# Designing a minibinder against a pterin diphosphokinase

How do you get a small helical protein to settle into a site that mixes carboxylates, arginines and aromatic rings? Covering a ring can pay off, but burying a charge is costly unless the binder supplies a partner for it. That is the problem posed by 2-amino-4-hydroxy-6-hydroxymethyldihydropteridine diphosphokinase, an enzyme of folate biosynthesis. All structures and binding effects here are computed, and would need checking by experiment.

Target sequence: MNKAYLGIGTNMGDRFDNLSRACELLKNSDSIYKVKESSLYETKPWGYTEQADFLNMCVEIETEFEPYELLEYCQEIERELHRERIVHWGPRTIDVDVLFFNDVVSTDERLTIPHPRIQDRAFVLIPLMDLNEELIINEKTIKEHLNLLSAEEREEVKELVGYERKPI

Starting minibinder: SERRRKVRAILREIIEKLKAGVYPERLEGLFEALVEEGASPFEAQEIASEIDPEKGEEIFNAFMRFIRWNQ

Folding the sequences together gives this model.
Amino acid sequence: MNKAYLGIGTNMGDRFDNLSRACELLKNSDSIYKVKESSLYETKPWGYTEQADFLNMCVEIETEFEPYELLEYCQEIERELHRERIVHWGPRTIDVDVLFFNDVVSTDERLTIPHPRIQDRAFVLIPLMDLNEELIINEKTIKEHLNLLSAEEREEVKELVGYERKPI
Amino acid sequence: SERRRKVRAILREIIEKLKAGVYPERLEGLFEALVEEGASPFEAQEIASEIDPEKGEEIFNAFMRFIRWNQ
């Protein structure tokens, strides 16, 4: 049994529903046994004037998948949601990234574990704090990495409190 | 327009590299150039599909991931 951490993000259409659908697909897999979800967080995209804000979350899973099997499943979630069409909203958008897999270290360009940018990104560090603040990257906890970011970087990540996910 | 021609040229290069087996993770400089020209993922998908109908969706997803991780 393996433990992994995923980053999930979306910035188009019904963003709450996109995240809910991705979590449903994770929970419905025969190879995933537990899904623990972070809160939802909103951030502004790079070049922000023409694009909607991202909603981001992280999940902790327990799974029988090996690292590349998990990658392939995450990519299938992305493809499945992209193919769904919602009248008046366009296609769903979702990113599902493998952040950590057990204590595995991989430098493979297709699947780098831990994900190479976690330590510098508040939008991932903050939701990971909801799940496990003792995760380690480069000999520091994610809590320590978060504290090294500027106050402005941390403040750009806004928790969405009291959200509800409902069918459209 | 001059901007649309620049965007198309960038997308043609992305498509060539993807067909050569280069992973999208190695194309960050080209995605950065798309952002600098003001291209959205939808515009990028549209133009990429005009060049190669089979590459639009792949480029949309890779560009969206790039934008998210570079915020």

Mutations are always in the binder, and each mutant is made from, and compared with, the best design so far.

## 1. A39L and N61Y

A39L with N61Y gives a predicted gain. In the binder's fourth helix, N61 only grazes target H82 and D95, whereas tyrosine lies against target H82 and T93. Loop residue 39, previously without a steady contact, now makes a backbone hydrogen bond to target Y48. A broader side chain at 61 plausibly covers more surface, but either mutation could be responsible. Both are kept.

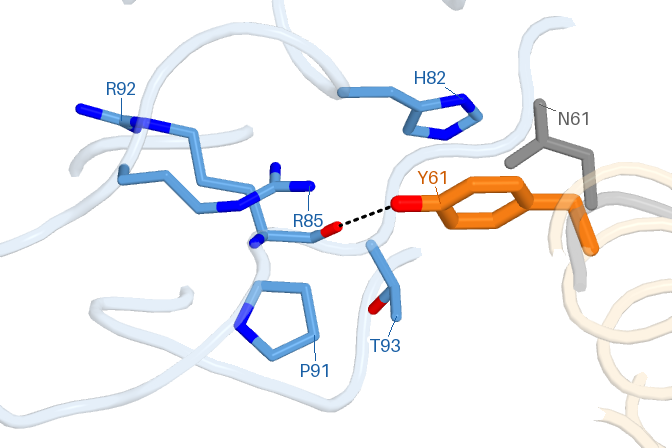
N61Y near target H82, P91 and T93, with the old side chain gray, the new one orange and target residues blue. In every panel, a dashed line is a polar contact in that particular model; the text goes by what most predictions agree on, which may be fewer bonds.

## 2. S40K, R68H and N70D

Combining S40K, R68H and N70D brings a large predicted loss. The mutant cannot be placed reliably, so only the old contacts offer clues. In the fourth helix, R68 forms salt bridges with target D95 and D97 and hydrogen-bonds to target N56; histidine is shorter and mostly neutral. Binder N70 hydrogen-bonds to target R117, while loop residue S40 hardly reaches the target. Removing the arginine is a likely cause, though not an isolated one.

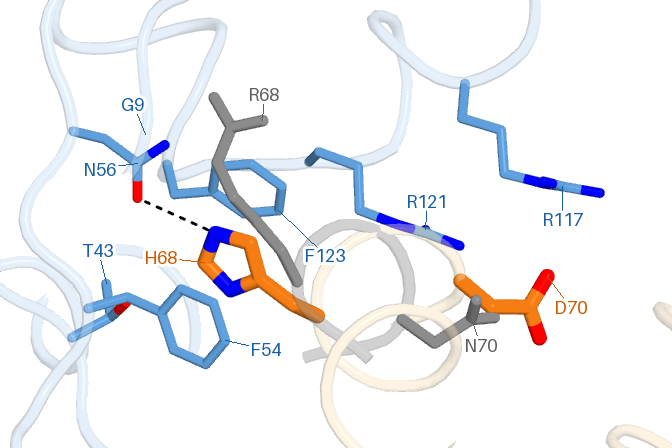
R68H and N70D with target F54, N56, R117 and F123.

## 3. E25D, R68L and N70R

With E25D, R68L and N70R, the design falls far behind in the prediction, and its placement is uncertain. Binder E25 has no steady contact to lose. Leucine at 68 cannot pair with the target's aspartates, and arginine at 70 would put positive charge near target R117. Either could hurt.

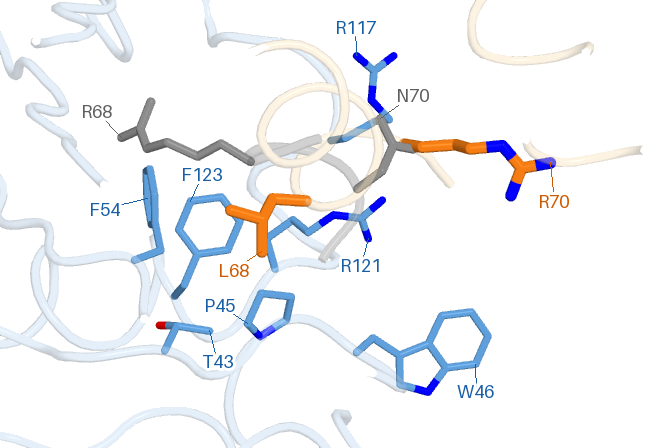
R68L and N70R with target W46, F54, R117 and F123.

## 4. E25Y

E25Y comes out ahead in the prediction. This second-helix position goes from no steady contact to resting against target T112, H115 and P116, with hydrogen bonds to both T112's side chain and its backbone. Nearby, binder R26 trades its salt bridge with target E109 for a hydrogen bond to the backbone of target T107. The benefit probably comes from engaging this target loop more fully, and Y25 carries forward.

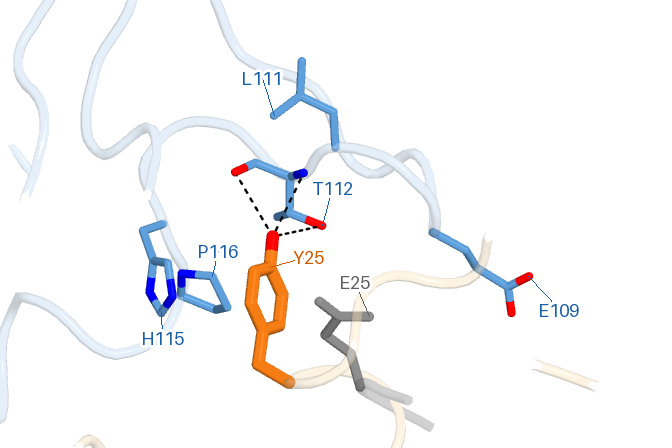
E25Y beside target T112, H115 and P116.

## 5. Y23G, Y61R and I67S

Y23G, Y61R and I67S together produce a predicted loss. Glycine at loop position 23 keeps a backbone hydrogen bond to target E109 but gives up contact with target L71 and R110. R61 leaves target H82 and only skims its surroundings. S67, in the fourth helix, adds hydrogen bonds to target W46 and Q51, which apparently do not make up for the two missing rings.

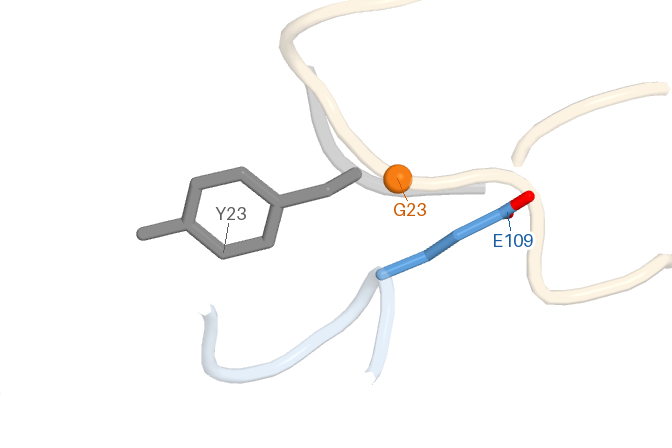
Y23G near target E109, with the old binder laid onto the new pose.

## 6. F31L, V35K and F42D

The prediction puts F31L, V35K and F42D ahead as a set. In the second helix, K35 reaches target Y48, where valine had no steady contact in the preceding design; lysine's long hydrocarbon stem can lie along a ring. Position 31 makes no steady target contact either way, and third-helix F42 gives up target M12 on becoming aspartate. Binder I67 also picks up target Y48. These mixed contacts do not clearly explain the gain. All three mutations stay.

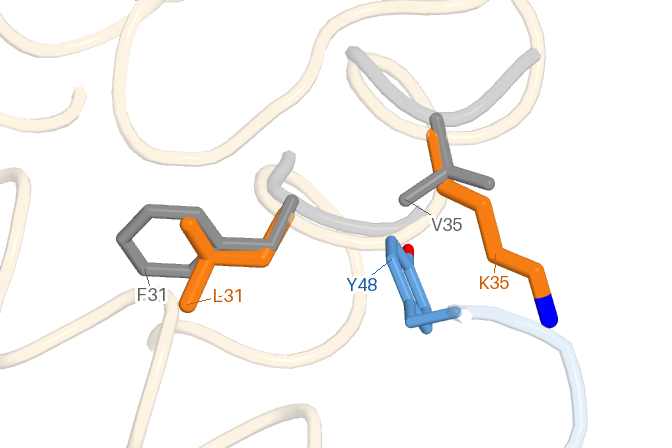
V35K and F31L, shown with target Y48.

## 7. E57L, R68N and N70G

For E57L, R68N and N70G, the predicted loss is large, and no dependable binding arrangement emerges. All sit in the fourth helix. The binder gives up E57's salt bridge with target R85, R68's charge pairing and the N70 side chain that meets target R117. Asparagine is polar, but has neither arginine's reach nor its charge, and glycine may also loosen the helix end.

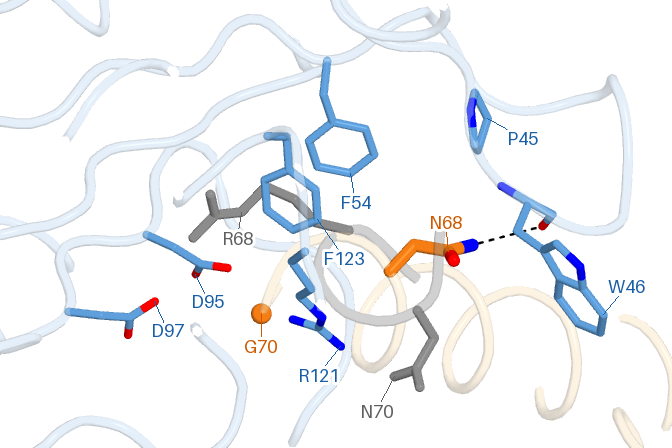
R68N and N70G with target F54, D95, D97 and F123.

## 8. R68M and Q71N

R68M plus Q71N lands far behind in the prediction, again without a trustworthy placement. The binder's terminal Q71 only brushes the target in the best design so far, so suspicion falls on 68. Methionine can mimic arginine's flexible stem, but offers no charge to target D95 and D97.

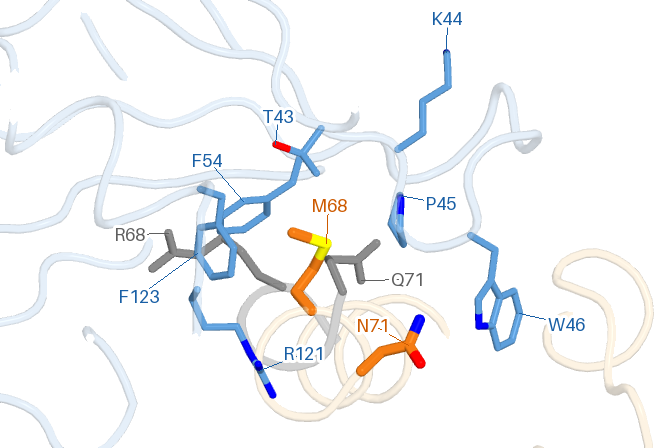
R68M and Q71N with target T43, W46, F54 and F123.

## 9. G21Q, F66Y and I67T

A large predicted loss follows G21Q, F66Y and I67T. Loop position 21 stays marginal, near target R110. In the fourth helix, Y66 and T67 both meet target W46, but position 67 loses target Y48 and F54, and binder K35 loses Y48 too. Threonine may be too small and polar to span those rings, although its effect is not separated from the others.

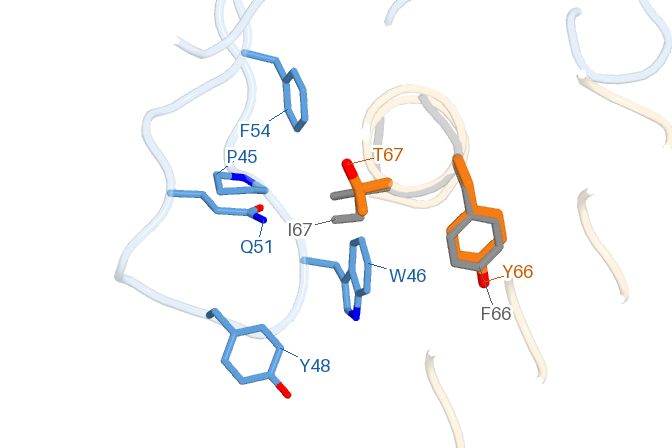
I67T and F66Y among target W46, Y48 and F54.

## 10. R68I

R68I alone comes out far behind in the prediction. Isoleucine still touches target G9, F54 and D95, but contact with F123, the hydrogen bond to N56 and the salt bridges to D95 and D97 disappear. Changing this arginine is therefore enough for a large predicted loss, probably because a hydrocarbon now covers carboxylates without compensating their charge.

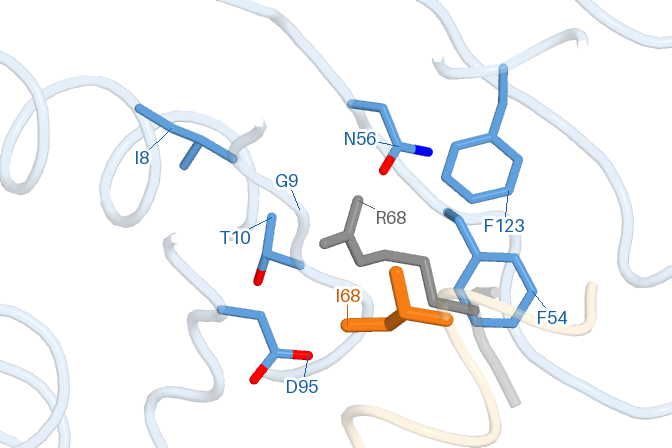
R68I with target G9, F54, N56, D95 and F123.

## 11. Y61I

Y61I results in a predicted loss. Tyrosine lies against target H82 and T93 and, in the best design so far, hydrogen-bonds to target R85. Isoleucine keeps H82 and meets target E78 and R79, but loses T93 and the hydrogen bond. Binder E57 also loses its salt bridge to target R85. Hydrophobicity alone seems insufficient here; a long, flat side chain with a polar tip appears to fit better.

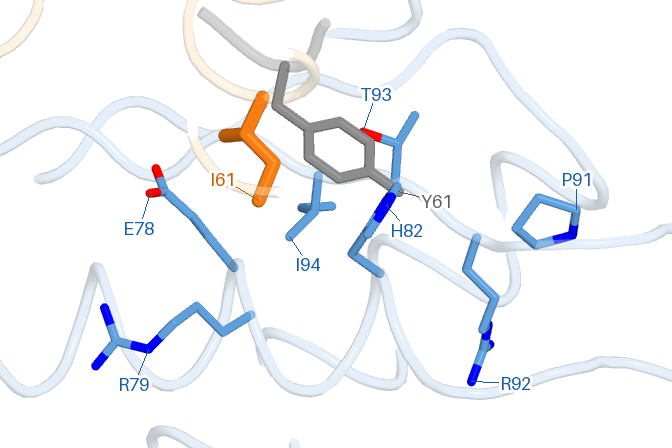
Y61I with target E78, R79, H82 and T93.

## 12. V22D, Y23L and Y61L

V22D, Y23L and Y61L leave the design far behind in the prediction. Binder Y23 spans target R110, L111, T112 and H115 and hydrogen-bonds to the backbones of target V98 and E109; L23 retains only R110. D22 loses valine's light contact with target E109, perhaps through charge repulsion. L61 keeps target H82 and T93 but cannot hydrogen-bond to R85. No single mutation can be assigned the loss.

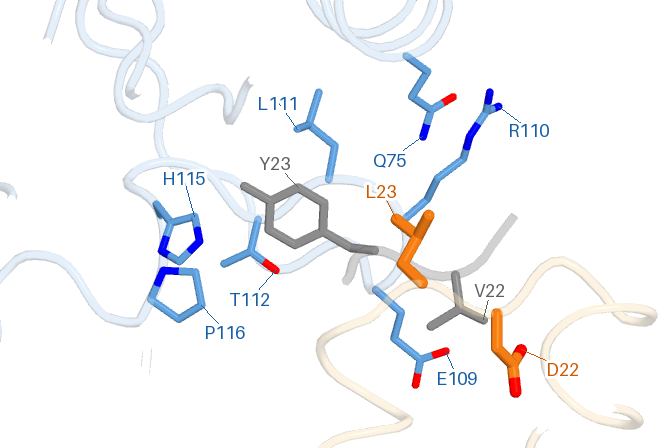
Y23L and V22D beside the target loop from E109 to P116.

## 13. Y23K, E28S and W69M

The combination Y23K, E28S and W69M shows a large predicted loss and no reliable docked position. Binder W69, in the fourth helix, sits among target L99, H115, R117, R121, F123 and V124 and hydrogen-bonds to target D97. Methionine lacks both its broad ring and its NH donor. That probably matters, but the mutant also removes Y23's ring and binder E28's salt bridge to target R117.

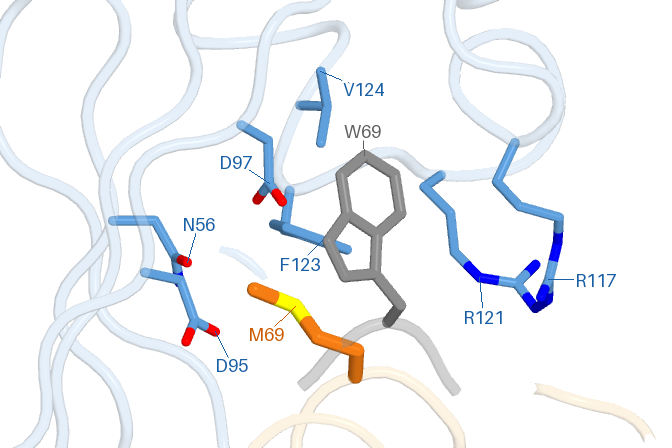
W69M near target D97, R117, R121 and F123, with the mutant laid onto the earlier design's pose.

## 14. Y23L, Y25S and K35V

Y23L, Y25S and K35V deliver a predicted gain. This time L23 nestles against target L71, R110, L111 and T112 and keeps the backbone hydrogen bond to E109, though it loses those contacts tyrosine made with V98 and H115. S25 lies against target H115 and P116, while V35 still meets target Y48. Binder V22, R26 and E28 add close contacts with target E109, T112 and R117, respectively.

Smaller side chains may let this region sit more snugly. The contrast with mutant 12 suggests that leucine's fit at 23 depends on the accompanying mutations. All three are carried forward.

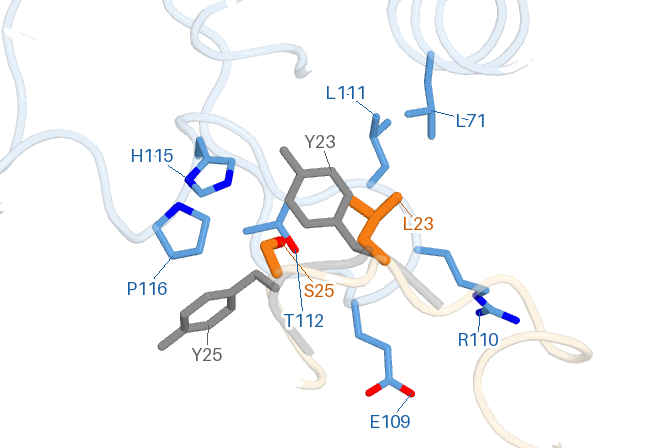
Y23L and Y25S with target L71, R110, T112, H115 and P116.

## 15. G21R, V22H and L39V

Introducing G21R, V22H and L39V causes a large predicted loss. None of these new loop residues makes a steady target contact. Position 22 lets go of target E109, and binder L23 loses target L71, R110 and its backbone hydrogen bond to E109. Bulkier residues at 21 and 22 may disturb the loop that presents L23, though a role for L39V is not excluded.

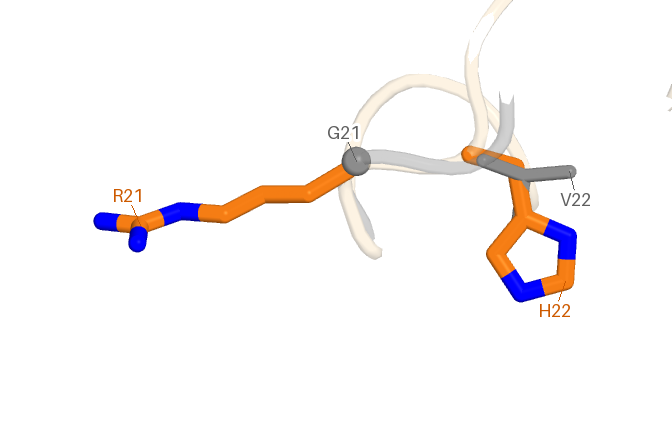
V22H and G21R, with the old binder laid onto the new pose and no target residue close enough to draw.

## 16. L23Y, S25P and Y61D

L23Y, S25P and Y61D finish far behind in the prediction. Y23 keeps leucine's contacts and regains the hydrogen bond to target V98's backbone, and P25 still touches target H115 and P116. The clearest change is at 61, where aspartate forms a salt bridge with target R85 but abandons H82, P91 and T93. That lost coverage is a plausible cause, although proline could also strain the binder's second helix.

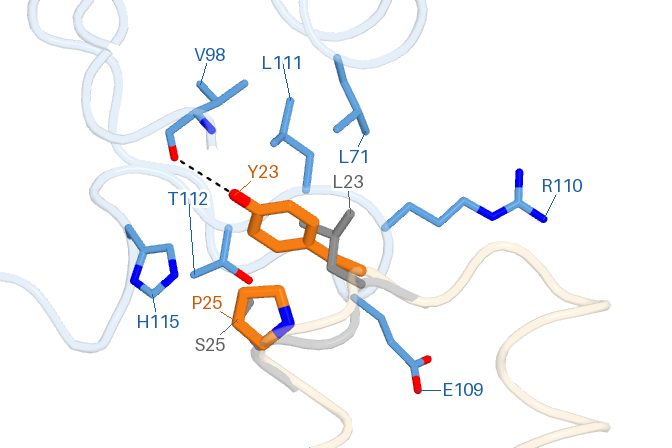
L23Y and S25P with target L71, V98, E109 and H115.

## 17. R68L

On its own, R68L carries a large predicted loss. Leucine touches target F54, D95 and F123, but loses G9, the hydrogen bond to N56 and the salt bridges. Binder L23 also slips from target L71. As with isoleucine, filling the space apparently cannot replace arginine's charge and hydrogen bonding.

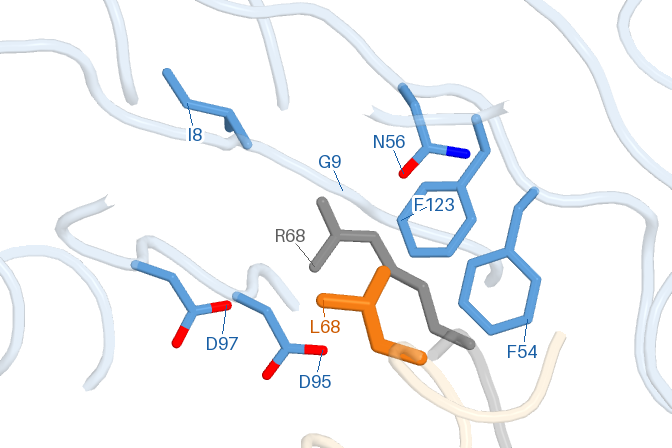
R68L with target F54, N56, D95, D97 and F123.

## What this target wants from a binder

Mutant 14 is the best design overall, far ahead of the start in the prediction. It carries Y23L, E25S, F31L, A39L, F42D and N61Y, with position 35 back to valine.

Final minibinder: SERRRKVRAILREIIEKLKAGVLPSRLEGLLEALVEEGLSPDEAQEIASEIDPEKGEEIFYAFMRFIRWNQ

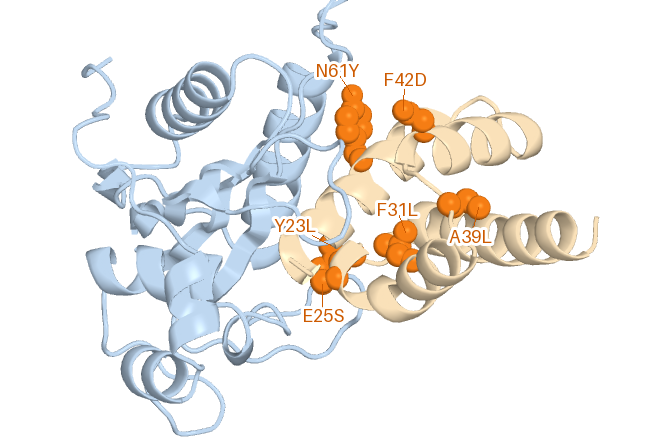
The whole final complex, with the target pale blue, the binder pale orange and side chains that differ from the start as orange spheres.

Above all, the predictions favor arginine at binder position 68, pairing with target D95 and D97 while lying against F54 and F123. Every mutant lacking it falls far behind. Binder W69 fills the adjoining pocket, and R65 pairs with target E78 and D97, although W69 is changed only in combination and R65 never is.

Around that core, the predictions favor tyrosine at 61 over target H82, P91 and T93. The best design also has a hydrophobic residue at 67 across target Y48 and F54, and an acid at 28 facing target R117. At the target's E109 to P116 loop, it uses leucine at 23 and serine at 25, with binder G21 and V22 intact. Tyrosine is also accommodated at 23 and 25, so those positions are best chosen together.

The changes to avoid, on these predictions, are replacing R68 or swapping Y61 for a smaller hydrophobic residue. More tentatively, they argue against crowding the loop at 21 and 22, or trading broad contact with the target's rings for added polar contacts.